Q: The target is a Prevotella protein, described as a large polyvalent protein associated domain-containing protein, or possibly one domain of it.

Target: MMETLGVQPLRKGQRITENRLTENLRAYLSACFPEATFDVRCTYTAFGRDIVWSGSPDRLDVSEAVAVMQGDAWECRSAEDGQTYTSMIDNDFTRKYGKLGVCRFFDEG

Starting nanobody: EVQLVESGGGLVQAGESLRLSCAASGSIANLVIIGWYRQPPGKQREGVAAIVLEEFLFYAESVKGRFAISKANAKNTVYLQMNSLRPEDTAVYYCKVFSRGSVYWGQGTQVTVSS

Predicted complex (target, then binder):
């Protein structure tokens, strides 16, 4: 499904760039929530992103989907402060498409 | 619109197994995320297992090696096999799907594990 959106997986030994990670995150979010439009902004932290949209979907749903791109610790669920945190351990998805840092979620609807 | 109905919950003793089913009213092929969540008594709902992009399996650390998610597209059903159950697995278990522009939840099924 990511490849249908034109996203190529990382090759062995290839490191993700900030720009490619943003592109991959946007493609992933559009697959998860095809009727929503997301503004994805880099932050001052390495691979961190602010994710902004309006209305539907709910912030919890967005944060749970994004956690897939934050590594193997799926128990790193939405925090009380509206952030999600990266795991040090990759999962199969992050090995292919890169791993996010700290993310913040802004439902401005 | 997709309706989801969970089944297979119940009361079991620690160490026993249960298999949860989530029957969908529509196709579950090519969904981006389909998964199981649980809400333990007095706690926030937490993710248990998911299938992402038909390819990637995810598990909460507390269930790795004991639980297995699978699906049968021909039956429009997703499963959670729960082995070596522990009292801390006691929760209401929900299935959730992302289906083409919408998120759907089931009503939940109670799992109670006694010591």
């Amino acid at each position: 499904m990511m490849e249908t959106l034109g996203v190529q997986p990382l090759r062995k030994g290839q490191r993700i760039t900030e720009n490619r990670l943003t592109e991959n995150l946007r493609a992933y979010l559009s697959a998860c929530f095809p009727e929503a439009t997301f503004d994805v902004r880099c932050t001052y932290t390495a691979f961190g992103r602010d994710i902004v949209w309006s209305g539907s979907p709910d912030r919890l749903d967005v944060s749970e989907a994004v956690a897939v791109m934050q590594g193997d610790a799926w128990e790193c669920r939405s925090a009380e402060d509206g952030q999600t945190y990266t795991s040090m351990i990759d999962n199969d998805f992050t090995r292919k498409y890169g791993k996010l840092g700290v993310c913040r979620f802004f439902d401005e609807g | 619109e997709v309706q989801l109905v969970e089944s297979g919950g119940g009361l079991v003793q620690a160490g026993e197994s249960l298999r949860l089913s989530c029957a969908a009213s529509g196709s579950i092929a090519n969904l981006v995320i389909i998964g199981w969540y649980r809400q333990p008594p007095g706690k926030q709902r937490e993710g248990v297992a998911a299938i992402v992009l038909e390819e990637f399996l995810f598990y909460a650390e507390s269930v790795k090696g004991r639980f297995a998610i699978s699906k049968a597209n021909a039956k429009n059903t997703v499963y959670l096999q729960m082995n070596s159950l522990r009292p801390e697995d006691t929760a209401v278990y929900y299935c959730k799907v992302f289906s083409r522009g919408s998120v759907y939840w089931g009503q939940g099924t109670q799992v109670t594990v006694s010591s």

How does the nanobody sit?

A: Its CDR1 lies against target Ala31, Cys32 and Ala65, while CDR2 reaches the target's N-terminus, Trp74 and the helix around Phe93. In CDR3, Lys96 pairs with target Asp61 and Glu64, and framework Tyr37 hydrogen-bonds to that same glutamate. Numbering runs sequentially along each chain, without an antibody scheme. All structures and outcomes here are computed predictions, plausible but unconfirmed by measurement.

Q: What does the first trial, I33R, do?

A: Binder Ile33, in CDR1, rests against target Cys32 and Ala65. With arginine the design ranks far better and becomes the baseline. Arg33 lies along target Glu64, forms a salt bridge with it and hydrogen-bonds to the backbone of target Ala73. Its length and charge probably reach polar partners that isoleucine cannot use.

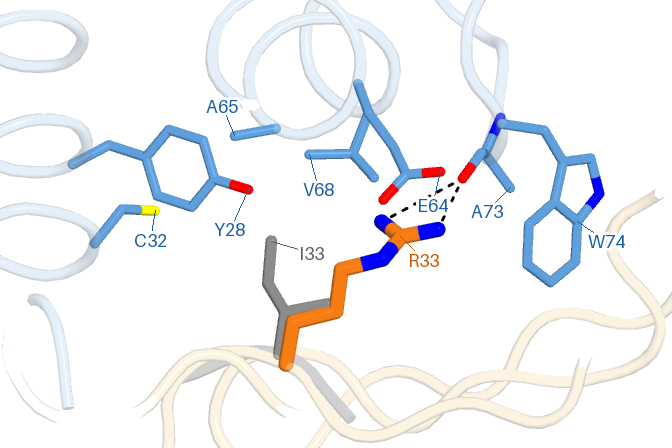
I33R, with the old side chain gray, the new one orange, and target residues including Glu64 and Ala73 blue. Here and below, any dashes link polar atoms that lie close in one sampled model; the text goes by what most predictions agree on, which may be fewer bonds.

Q: And F58L, in CDR2?

A: Binder Phe58 touches target Val68, Ala73 and Asn91. The replacement is predicted to diminish binding, so phenylalanine stays. Leucine meets target Ala67, Val68 and Trp74, while binder Arg33 loses its salt bridge and trades its Ala73 hydrogen bond for one to the target's Glu64 backbone. The ring may support Arg33's arrangement.

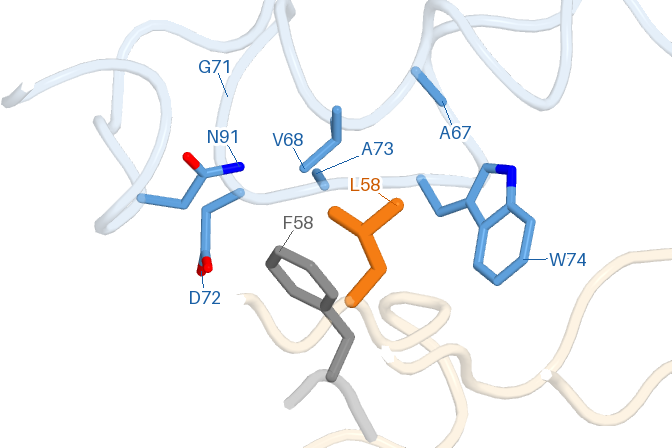
F58L beside target Ala67, Val68, Ala73, Trp74 and Asn91.

Q: What about K96T?

A: Binder Lys96 makes salt bridges with target Asp61 and Glu64. Threonine ranks far worse. The model cannot place this variant reliably, so its contacts are unknown, but a short, neutral side chain presumably cannot engage both acids.

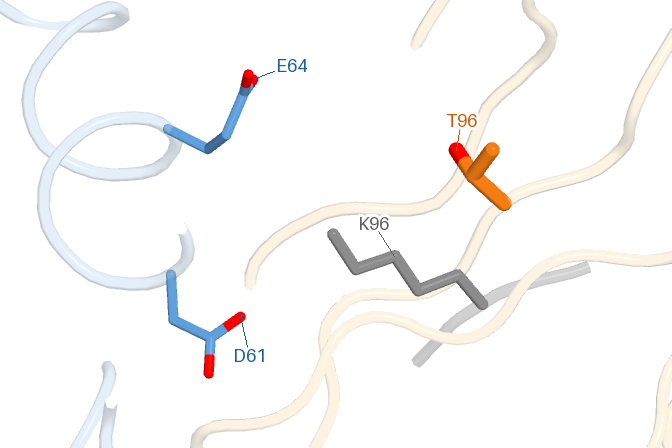
K96T with target Asp61 and Glu64.

Q: How does L53V fare?

A: Leu53, in CDR2, nestles among target Met1, Met2, Tyr28 and Phe93. This trial ranks worse than the baseline. Valine keeps those partners except Phe93, suggesting that it fills the hydrophobic patch less well.

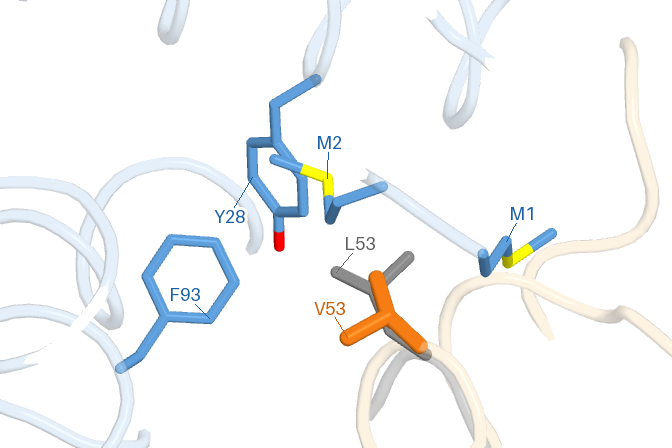
L53V among target Met1, Met2, Tyr28 and Phe93.

Q: What happens with F56R?

A: Phe56, also in CDR2, covers target Asp92, Phe93, Lys96 and Tyr97. Arginine is predicted to diminish binding sharply. No dependable pose emerges, though losing aromatic packing and bringing a positive charge near target Lys96 are plausible causes.

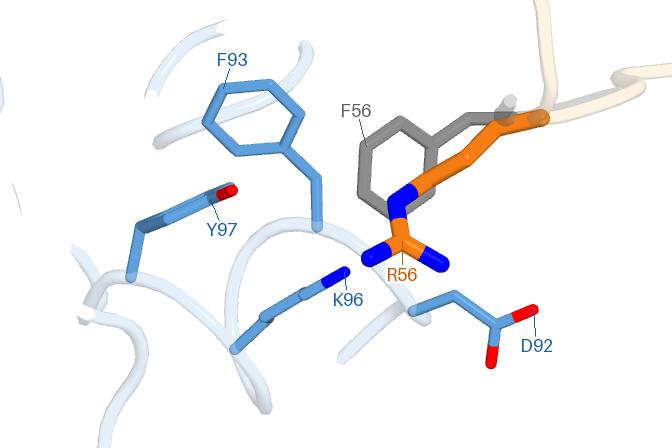
F56R laid onto the earlier design's pose, with target Asp92, Phe93, Lys96 and Tyr97.

Q: And the charge reversal R100E?

A: Arg100, in CDR3, only grazes target Pro34 and Glu35. The ranking is essentially unchanged, and the baseline keeps arginine. Glutamate just brushes target Glu35, so the position is probably too peripheral for charge to matter much.

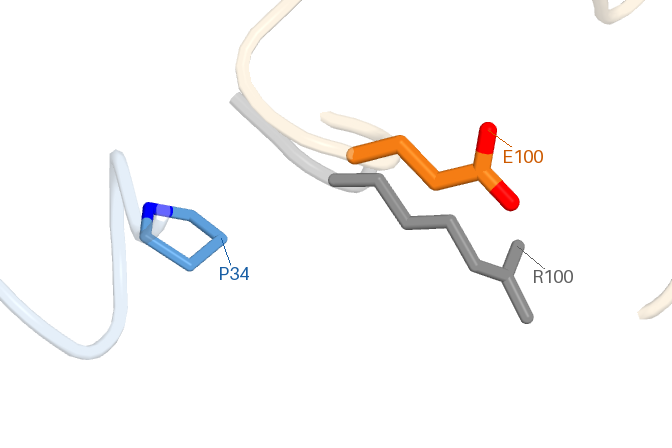
R100E near target Pro34.

Q: What does A50K do?

A: Ala50, in CDR2, sits against target Trp74. The variant ranks worse. Lysine keeps that contact and hydrogen-bonds to the target's Ala73 backbone, while binder Arg33 loses its own bond there and shifts toward target Tyr28, Cys32 and Ala65. The two long, positive side chains seem to compete for one site.

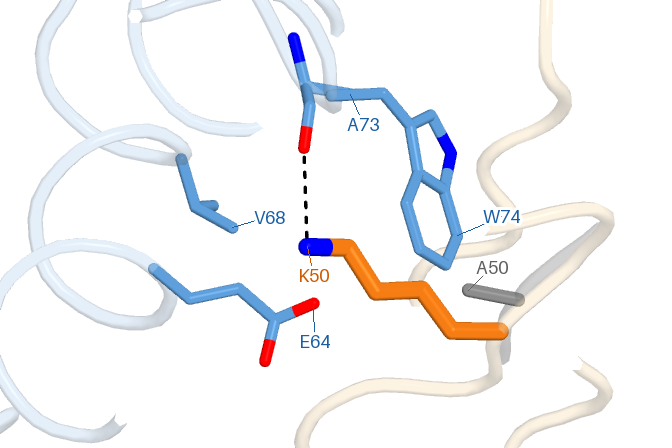
A50K with target Glu64, Val68, Ala73 and Trp74.

Q: How about F98W?

A: Phe98, in CDR3, touches target Phe33. Tryptophan is predicted to boost binding and joins Arg33 in the baseline. It contacts target Cys32, Phe33, Glu64 and Ala65, so the larger ring probably fills the space between two target helices more completely.

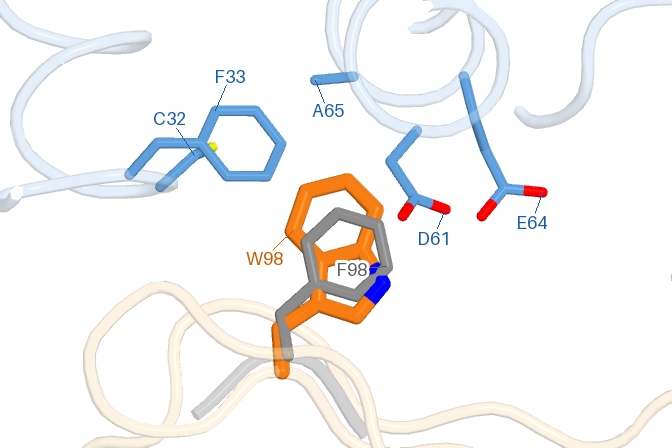
F98W with target Cys32, Phe33, Glu64 and Ala65.

Q: What comes of K96R?

A: Binder Lys96 still pairs with target Asp61 and Glu64. Arginine ranks far worse. It forms the same salt bridges, so the contacts do not explain the drop. Taken with threonine, it suggests that the site needs lysine's shape as well as its charge.

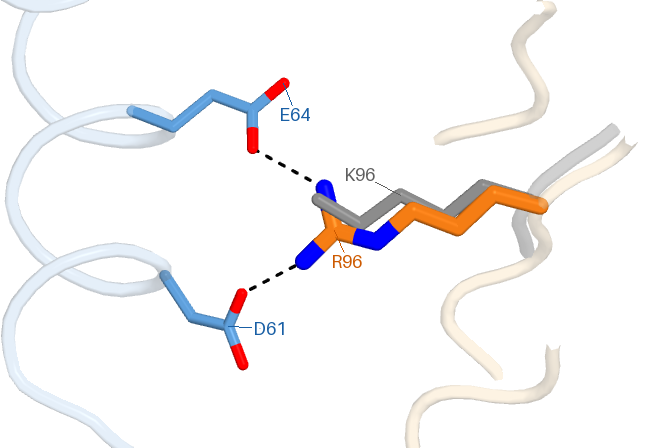
K96R beside target Asp61 and Glu64.

Q: And F58A?

A: This removes the binder ring lying against target Val68, Ala73 and Asn91. Predicted binding is greatly diminished. Alanine touches only target Trp74, binder Arg33 loses its Ala73 bond and its packing against Glu64, and binder Trp98 leaves target Cys32. The loss of the ring apparently spreads across the interface.

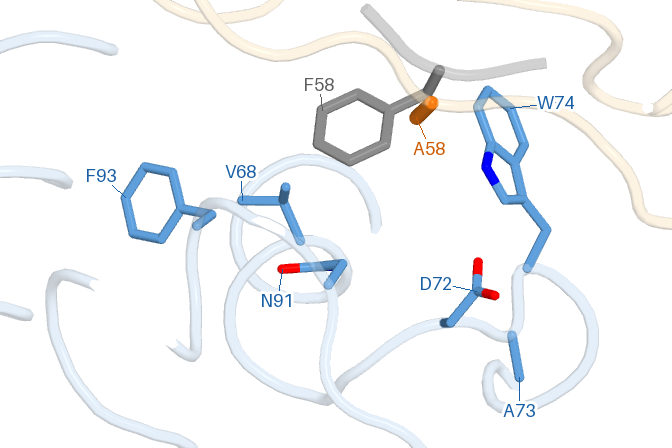
F58A with target Val68, Ala73, Trp74 and Asn91.

Q: What about its neighbour, with Y59N?

A: Binder Tyr59 makes only glancing contact with target Trp74. The replacement ranks worse. Asparagine skims the same residue, leaving no explanation in the contacts; tyrosine might help support the nanobody's own structure.

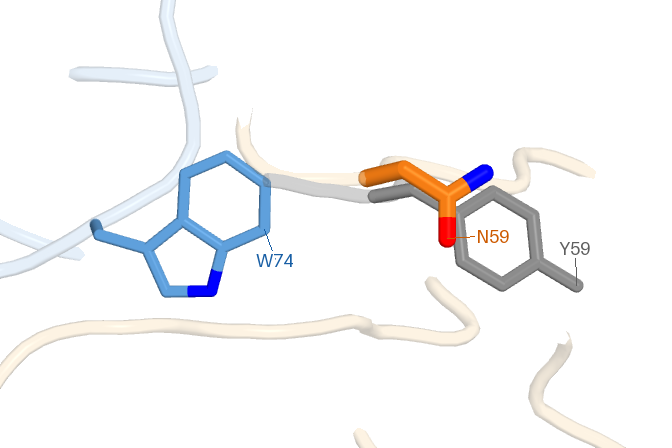
Y59N near target Trp74.

Q: What does the reversion R33I show?

A: Binder Arg33 holds target Glu64 and the Ala73 backbone. Restoring isoleucine ranks far worse, so arginine stays. Ile33 touches only target Ala65, and binder Leu53, Phe58 and Trp98 each lose some packing. Arginine's polar links appear important even with Trp98 present.

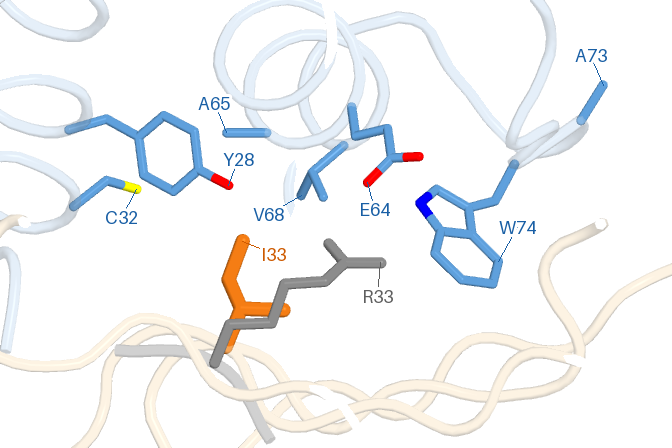
R33I with target Glu64, Ala65 and Ala73.

Q: How does F58V compare with the baseline?

A: Binder Phe58 again starts against target Val68, Ala73 and Asn91. Valine is predicted to diminish binding greatly. It reaches only target Trp74, and binder Arg33 loses its Ala73 bond. Leucine and alanine also cost that bond, suggesting that smaller aliphatic groups cannot stand in for the ring.

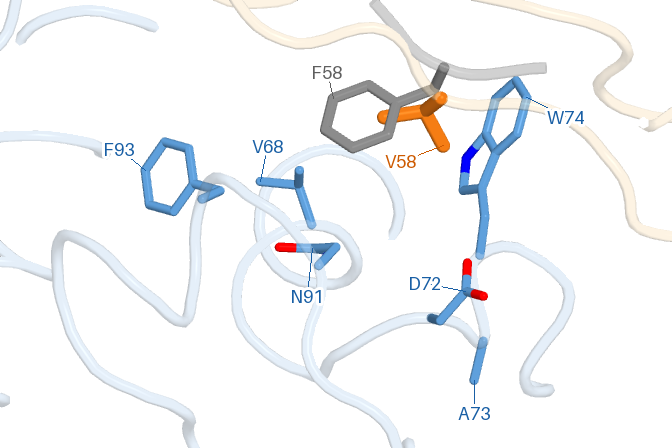
F58V beside target Val68, Ala73, Trp74 and Asn91.

Q: And V32P, in CDR1?

A: Binder Val32 rests on target Ala31 and Cys32. Proline ranks better and enters the baseline. Its partners are the same, so contacts do not account for the gain. Proline restricts the backbone and may hold the loop in a suitable shape.

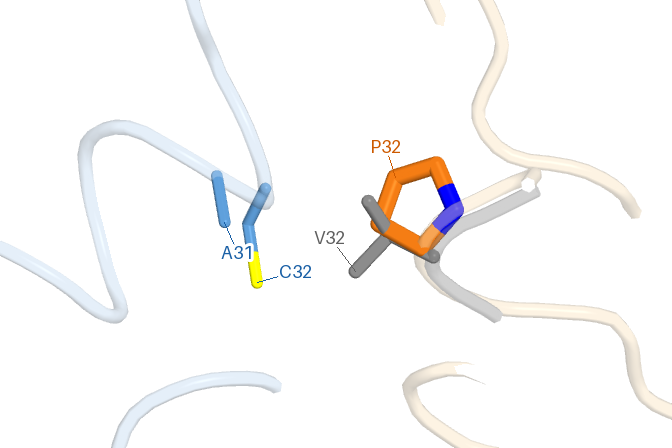
V32P with target Ala31 and Cys32.

Q: What happens with P32I?

A: Binder Pro32 sits on that same pair, target Ala31 and Cys32. This trial ranks far worse. Isoleucine keeps both and adds target Met1, but its bulk or the loss of proline's restraint may outweigh the extra contact.

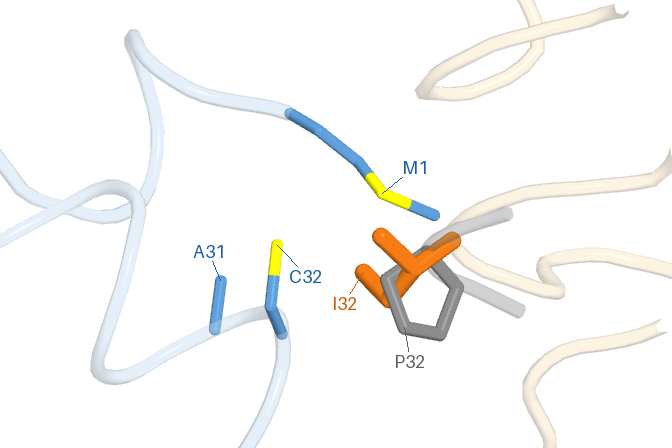
P32I with target Met1, Ala31 and Cys32.

Q: What about L53Y?

A: In this baseline, binder Leu53 touches target Met2 and Tyr28. Tyrosine is predicted to diminish binding. It adds target Met1 and Leu5 and a hydrogen bond to the Ala31 backbone, yet binder Pro32 loses target Ala31 and binder Phe56 loses target Lys96. With valine also ranking worse, leucine's intermediate size seems to fit best.

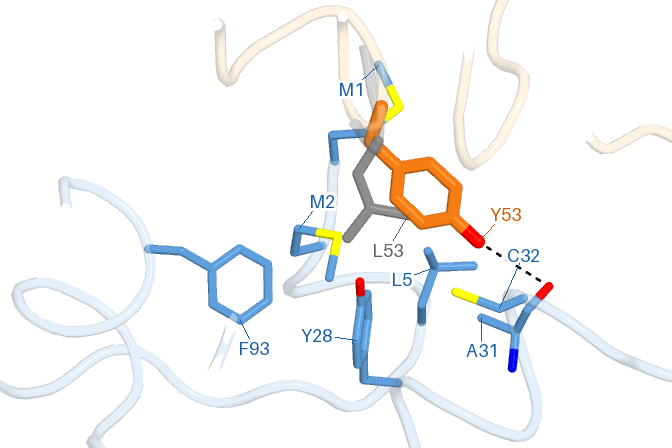
L53Y among target Met1, Met2, Leu5, Tyr28 and Ala31.

Q: Which design comes out best overall?

A: The one carrying V32P, I33R and F98W, which ranks far better than the start and has a confidently predicted interface.

Final nanobody: EVQLVESGGGLVQAGESLRLSCAASGSIANLPRIGWYRQPPGKQREGVAAIVLEEFLFYAESVKGRFAISKANAKNTVYLQMNSLRPEDTAVYYCKVWSRGSVYWGQGTQVTVSS

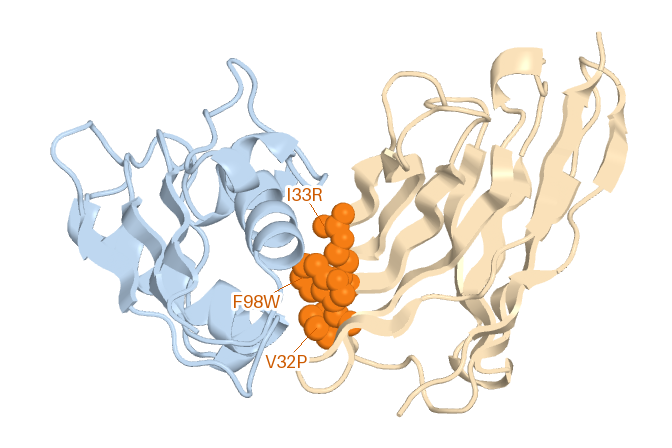
The final complex, with the target pale blue, the binder pale orange, and the side chains from V32P, I33R and F98W as orange spheres.

Q: What does this target want from a binder?

A: The predictions favor a charged centre surrounded by well-fitted packing. At the centre, binder Arg33 links target Glu64 to the Ala73 backbone, and binder Lys96 pairs with target Asp61 and Glu64. Binder Tyr37 also bonds to Glu64, and binder Glu55 pairs with target Lys96 farther out, though no trial tests either.

Around that centre, the favored binder has phenylalanines at 56 and 58, a broad tryptophan at 98, a medium-sized leucine at 53, a rigid proline at 32 and a small alanine at 50. Tyrosine is preferred to asparagine at 59, while position 100 tolerates either charge.

The predictions disfavor removing the rings at binder positions 56 and 58, crowding Arg33 with a lysine at 50, and exchanging the binder's Lys96, even for arginine. Extra contacts alone do not ensure better predicted binding, especially when neighbouring residues lose theirs.